The binder covers a strand-rich surface on a RelE/ParE family toxin from a type II toxin-antitoxin system. Nonpolar side chains line this patch, which is bordered by loops and the end of a helix. All structures and binding outcomes here are computational estimates, and none has been measured.

Target sequence: MFRKPADGVVFADDKIEGAFNSLREDDWLKRAIQRAIDDLKINVFCGERIPKKQIPKEYIQKHGIDNLWRYSLPNAWRLIYSVIAPSNVEILAVILEYFNHKNYERRFRY

Starting 69-residue minibinder: MERLENPNSRGNLYGGRPVADDRVYVYFWYITDEGIVHDRIEMPREEYERASRAELKERAAAHVNRERQ

This is the structural model for those sequences.
């Protein structure tokens, strides 16, 4: 697997970022997302790629992305992110959403 | 979703990332006839903290318009 560290990790919008910031520091979910961020900084391809045919068109329109990846969190939660290049020399991971398995299947029809 | 003004695209902001004690990158995207473009602008942290989303979008749009000349 090709390894590519992220130069940064951001959230796709201020609502998702605000929800993350509102989590308590001792919340298992906050710790799990922080670990995911650390792993993305080491390798943006550490998750599992979602085939383009399975990407809901609303993700493309709402967040301006053409690729999606999923990272497994504890307790059957999933973190959805995209890998983008905002410059010639920069790789950015953009966290789009995170939710439990039930909501994941509803979002992706699976 | 709010859009960045461009004759041929729609767009929006992602978030900001500190790059130095007093500097921030603001990441964003927009759509052109050629596809999705990802880009960034840099500004002082104090300016970022005081700016409305509308002002940040205007800054991003101005940058795009300058690059597309």
């Amino acid at each position: 697997m090709f390894r590519k560290p992220a130069d940064g990790v951001v959230f796709a919008d201020d609502k998702i970022e605000g929800a993350f910031n509102s989590l308590r520091e001792d919340d298992w979910l906050k710790r799990a997302i922080q670990r995911a961020i650390d792993d993305l900084k080491i390798n943006v391809f550490c998750g599992e790629r979602i085939p383009k045919k399975q990407i809901p068109k609303e993700y493309i329109q709402k967040h301006g992305i053409d690729n999606l990846w999923r990272y497994s969190l504890p307790n059957a939660w999933r973190l959805i992110y995209s890998v983008i290049a905002p410059s010639n020399v920069e790789i950015l991971a953009v966290i789009l959403e995170y939710f439990n398995h039930k909501n994941y299947e509803r979002r992706f029809r699976y | 979703m709010e859009r960045l003004e461009n004759p041929n695209s729609r767009g929006n902001l992602y978030g900001g990332r500190p790059v130095a004690d007093d500097r921030v990158y603001v990441y964003f995207w927009y759509i052109t006839d050629e596809g999705i473009v990802h880009d960034r602008i840099e500004m002082p942290r104090e300016e970022y903290e005081r700016a409305s989303r509308a002002e940040l979008k205007e800054r991003a749009a101005a940058h795009v318009n300058r690059e597309r000349q």

Initially, binder Tyr14 and Tyr27 rest on the nonpolar patch, while Trp29, Ile36 and His38 gather around target Gly64. Binder Arg17 and Arg40 form salt bridges with target Glu90. Every swap is made in the binder, on the running best.

## Mutant 1

Methionine in place of Trp29 with lysine in place of Glu49 is predicted to reduce affinity greatly compared with the starting design. Trp29 lies against target His63 and Gly64 and hydrogen-bonds to the His63 backbone, whereas Glu49 has no lasting contact. The mutant cannot be placed reliably on the target, possibly because methionine lacks both the broad ring and its hydrogen-bond donor.

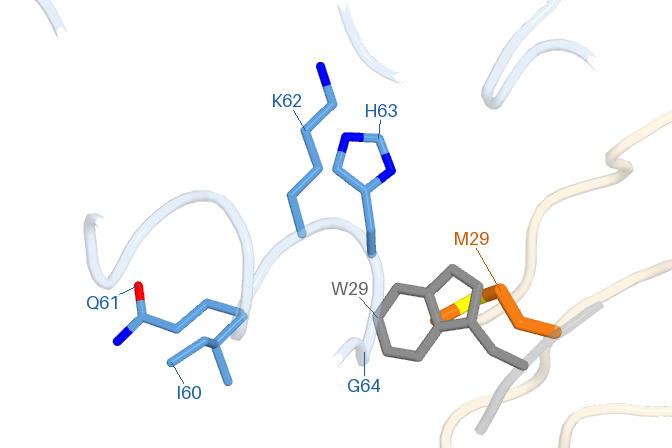
Methionine (orange) in place of Trp29 (gray), with target residues Ile60 to Gly64 in blue. Dashes in these pictures mark polar contacts in a single prediction; only those that persist from model to model count as bonds in the text.

## Mutant 2

The binder takes arginine in place of Tyr14, leucine in place of Ile36 and tyrosine in place of His38, and its predicted affinity falls sharply. No dependable bound arrangement emerges. Arginine may bring charge to where Tyr14 covers target Ala12, Ile84 and Val94, and the larger tyrosine may disrupt the hydrogen bond from His38 to the target Gly64 backbone.

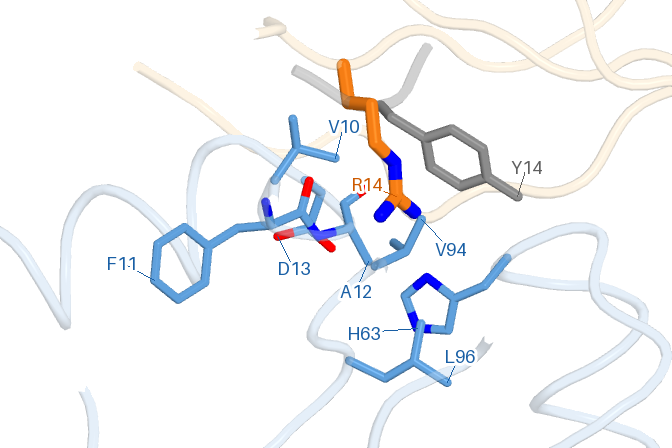
Arginine in place of Tyr14, overlaid on the earlier pose, near target Ala12, His63 and Val94.

## Mutant 3

With lysine in place of Leu13 and glutamine in place of Tyr14, binding is expected to be much reduced. Leu13 only grazes target Ala12, but Tyr14 both covers nonpolar side chains and hydrogen-bonds to the target backbone at His63 and Gly64. Polar glutamine may cover that patch poorly, although the mutant's placement is too uncertain to tell.

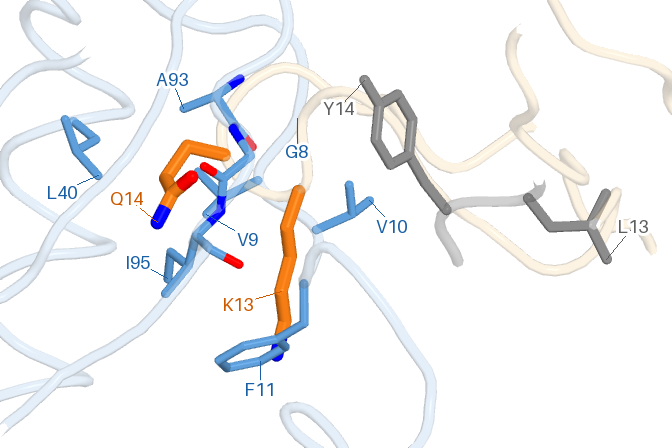
Glutamine in place of Tyr14 and lysine in place of Leu13, overlaid on the earlier pose, near target Val10, Phe11 and Val94.

## Mutant 4

Leucine in place of Asp39 with tyrosine in place of Arg53 is predicted to reduce affinity, so the starting design remains the running best. Asp39 only brushes target Pro86, while Arg53, on the binder's second helix, forms a salt bridge with target Asp14. Neutral tyrosine cannot keep that pairing, which may contribute to the lack of a well-defined complex.

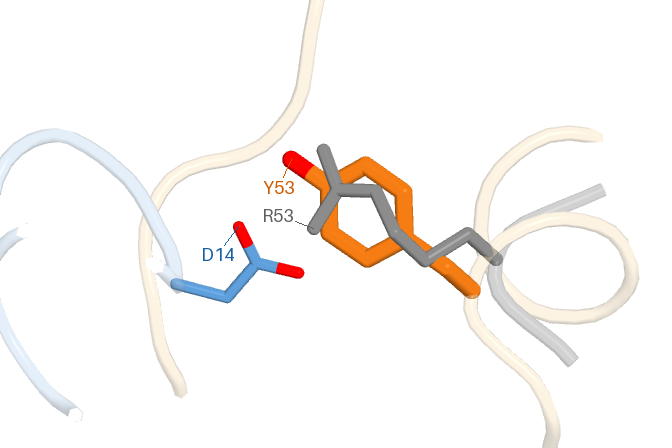
Tyrosine in place of Arg53, beside target Asp14.

## Mutant 5

The binder is modified with glycine in place of Asp22 and glutamate in place of Asp39, and its predicted affinity rises. Position 22 sits in a loop with no stable target contact before or after, and Glu39 touches target Pro86 as lightly as aspartate does. The contacts do not explain the gain. Both swaps carry forward into the new running best.

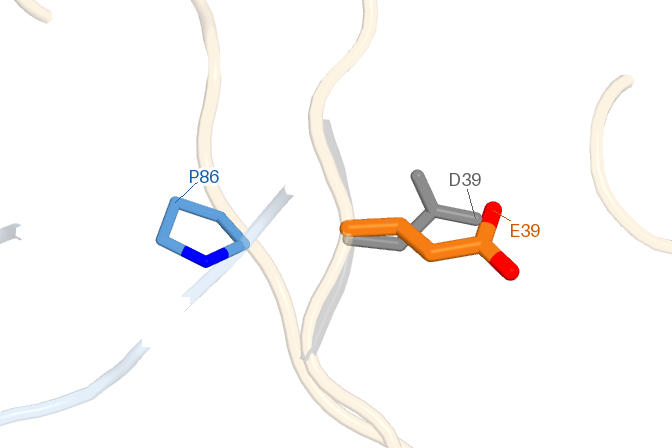
Glutamate in place of Asp39, beside target Pro86.

## Mutant 6

With glutamate in place of Leu13 and proline in place of Tyr25, modelled binding is greatly reduced. The original residues only skim target Ala12 and Glu90, respectively, yet the mutant finds no convincing position. The damage may be structural, since proline removes a backbone hydrogen-bond donor from the binder's second strand.

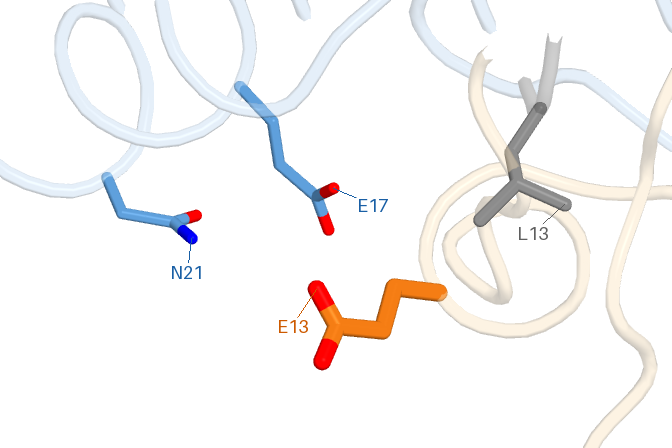
Glutamate in place of Leu13, overlaid on the earlier pose, with target Glu17 and Asn21.

## Mutant 7

Leucine in place of Tyr14 with alanine in place of Gly16, compared with the running best, is predicted to enhance affinity. Leu14 nestles against target Ala12, His63 and Val94, giving up tyrosine's hydrogen bonds and its contact with target Ile84. Ala16, like glycine, scarcely reaches target Val10.

Elsewhere, binder Arg17 gains contact with target Val10 and Arg40 recovers its initial hydrogen bond to target Ser87, while Gly15 loses a backbone bond to target Phe11. Nonpolar fit may matter more than hydrogen bonding at position 14, though neither swap is tested alone. Both are kept.

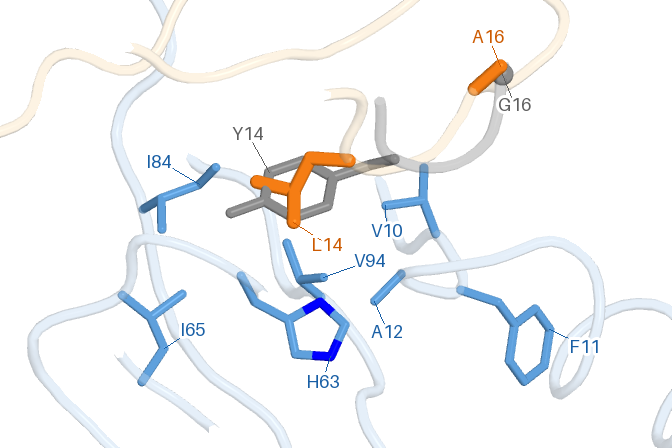
Leucine in place of Tyr14 and alanine in place of Gly16, with target Val10, Ala12, His63 and Val94.

## Mutant 8

The binder receives valine in place of Tyr27 and arginine in place of Glu39, and its computed affinity drops steeply. Tyr27 spans target Val10, Pro86, Glu90 and Leu92 and hydrogen-bonds to Glu90. Valine has no hydroxyl and is probably too short to bridge them. The charge reversal beside target Pro86 may also contribute, and no reliable complex is obtained.

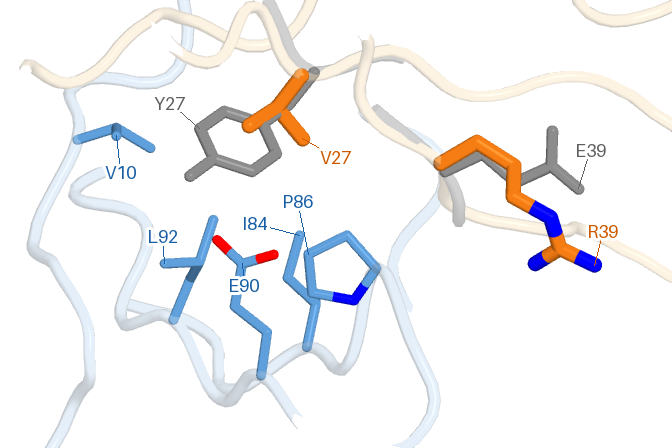
Valine in place of Tyr27 and arginine in place of Glu39, with target Val10, Pro86, Glu90 and Leu92.

## Mutant 9

With leucine in place of both Trp29 and Ile36, and serine in place of Arg40, predicted binding is far weaker. The bound geometry is unresolved. Leucine cannot reproduce the hydrogen bond from Trp29 to target His63, and serine lacks the charge and reach with which Arg40 engages target Glu90 and Ser87. Either loss could matter, as could reshaping position 36 against target Gly64.

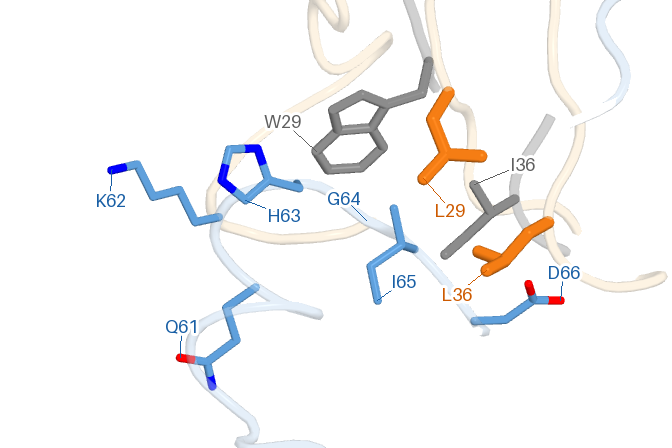
Leucine in place of Trp29 and of Ile36, along target Gln61 to Asp66.

## Mutant 10

Glutamate in place of Tyr25 with methionine in place of Glu39 is predicted to reduce affinity severely. Both original residues are peripheral, with faint contacts to target Glu90 and Pro86, respectively, so lost packing hardly explains why the mutant has no clear placement. Repulsion between the new glutamate and target Glu90 is one possibility.

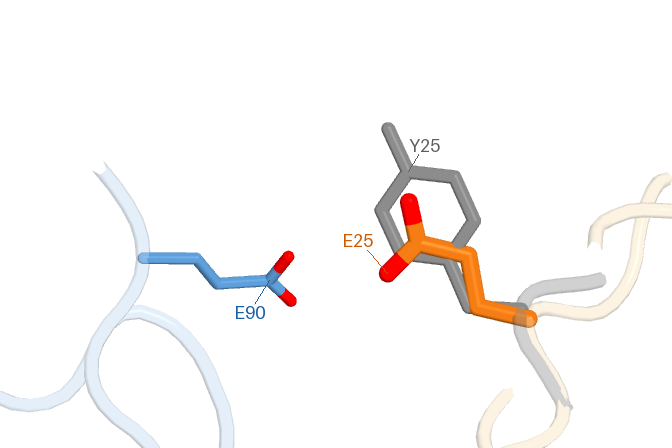
Glutamate in place of Tyr25, beside target Glu90.

## Mutant 11

The binder is given asparagine in place of Leu4 and tyrosine in place of Trp29, and its modelled affinity falls. Leu4 leans on target Gln61, a contact that asparagine does not sustain. Tyr29 still lies against target His63 and Gly64 but loses the hydrogen bond to the His63 backbone. Another aromatic ring thus appears to do only part of tryptophan's job, though either swap could cause the decline.

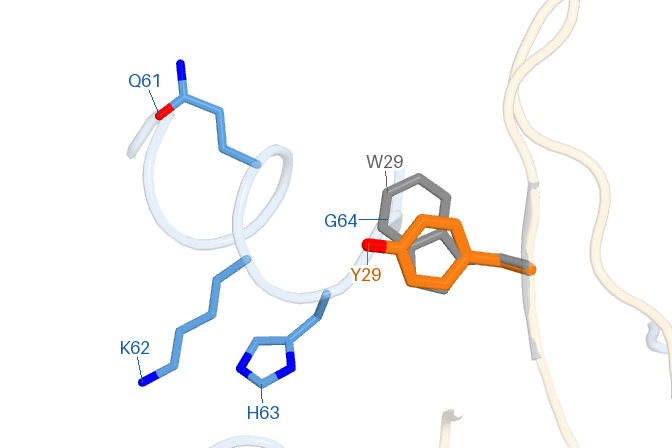
Tyrosine in place of Trp29, along target Gln61 to Gly64.

## Mutant 12

With phenylalanine in place of Leu14 and glutamine in place of His38, binding is expected to be greatly reduced. Phe14 keeps target Val94 and reaches Ile84 but leaves Ala12 and His63. Gln38 retains the links to target Gly64 and Ile84, loses Pro86 and adds a backbone hydrogen bond with Ser87. The bond from binder Arg40 to target Ser87 now involves backbone. Together, these shifts suggest that hydrogen bonds do not make up for the altered packing.

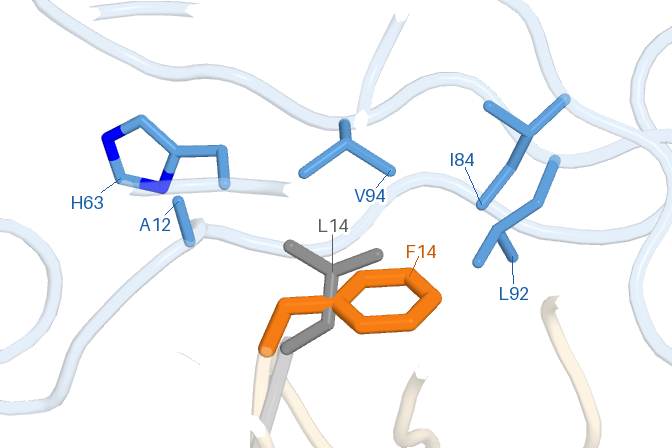
Phenylalanine in place of Leu14, among target Ala12, His63, Ile84 and Val94.

## Mutant 13

Asparagine in place of Glu2 with tyrosine in place of Arg17 is predicted to lower affinity by a wide margin. Glu2 has no persistent contact. Arg17, however, hydrogen-bonds to the target Asp7 backbone, lies along target Gly8 and Val10, and pairs with target Glu90. Losing this long, positive side chain is the likelier reason that the mutant cannot be positioned with confidence.

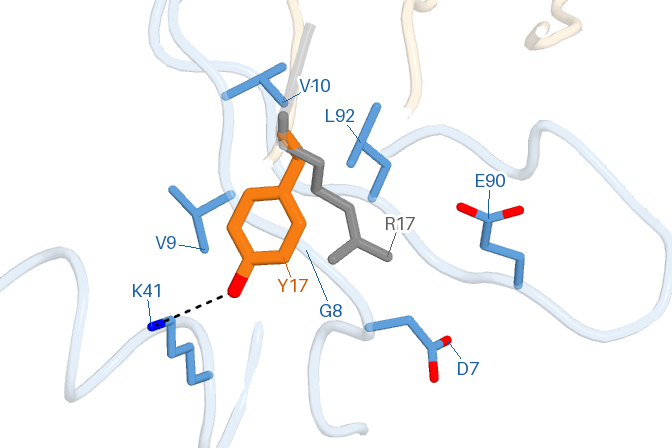
Tyrosine in place of Arg17, with target Asp7, Gly8, Val10 and Glu90.

## Mutant 14

The binder takes methionine in place of Leu14 and leucine in place of His38, and its predicted affinity falls heavily. No trustworthy complex results. Methionine remains nonpolar but may fit target Ala12, His63 and Val94 less snugly, while a leucine side chain cannot make histidine's hydrogen bond to the target Gly64 backbone.

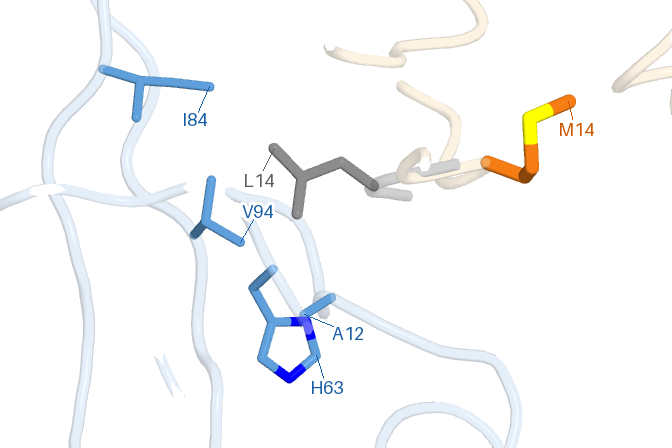
Methionine in place of Leu14, overlaid on the earlier pose, among target Ala12, His63, Ile84 and Val94.

## Mutant 15

With aspartate in place of Asn12, glutamate in place of Ile31 and aspartate in place of Glu39, computed binding is improved. Positions 12 and 31 have no stable target contact in either form, and position 39, back to its original residue, still just brushes target Pro86.

New hydrogen bonds appear elsewhere, from binder Arg10 to the target Gln61 backbone and between the backbones of binder Gly15 and target Ala12. The benefit therefore seems indirect and cannot be assigned to one swap. All three enter the running best.

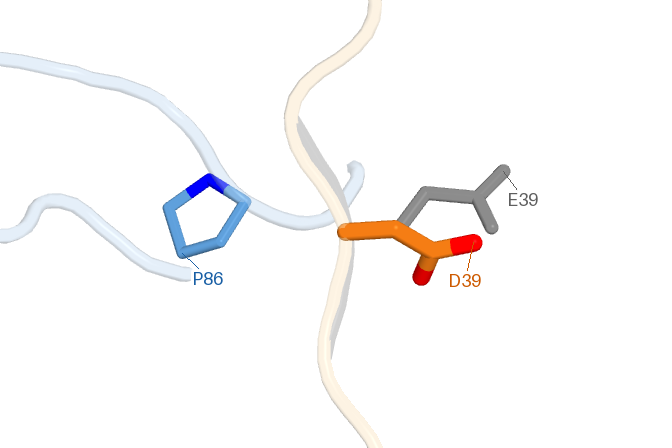
Aspartate in place of Glu39, beside target Pro86.

## Mutant 16

Phenylalanine in place of Gly15, histidine in place of Tyr27 and glutamine in place of Trp29 are together predicted to reduce affinity greatly. The mutant has no settled position on the target. A bulky ring at position 15 may obstruct the backbone pairing with target Ala12, while the other swaps shrink the side chains covering target Val10, Leu92 and His63.

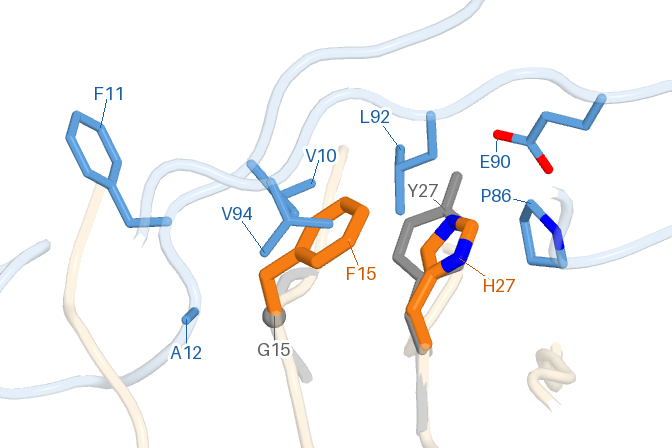
Phenylalanine in place of Gly15 and histidine in place of Tyr27, overlaid on the earlier pose, with target Val10, Ala12, Glu90 and Leu92.

## The resulting design and its interface

Mutant 15 is the best overall, with predicted binding far better than the start. It differs from the starting binder at Asp12, Leu14, Ala16, Gly22 and Glu31, and its interface is modelled with confidence.

Final sequence: MERLENPNSRGDLLGARPVADGRVYVYFWYETDEGIVHDRIEMPREEYERASRAELKERAAAHVNRERQ

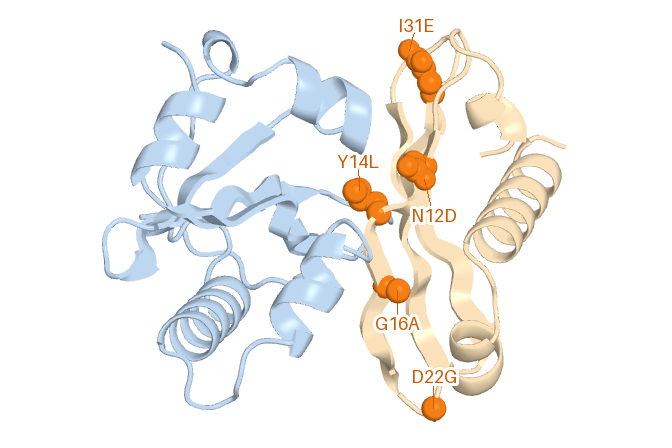
The whole final complex, with the target pale blue, the binder pale orange and side chains that differ from the start as orange spheres.

Because the swaps come in groups, preferences at single positions are inferences. The predictions favor a binder that covers the nonpolar patch with leucine at position 14 and tyrosine at 27. Around target His63 and Gly64, they favor tryptophan at 29 and histidine at 38, whose rings combine packing with hydrogen bonds to the target backbone, alongside isoleucine at 36. Arginines at 17 and 40 complement target Glu90, while binder Arg10 and Gly15 add bonds to the target backbone.

The predictions disfavor charged or strongly polar residues at 14, smaller side chains at 27 and 29, replacement of His38, and loss of either arginine facing target Glu90. Even lightly contacting strand positions call for care, as mutants with a charge at 13, or with proline or glutamate at 25, are all expected to bind far more weakly.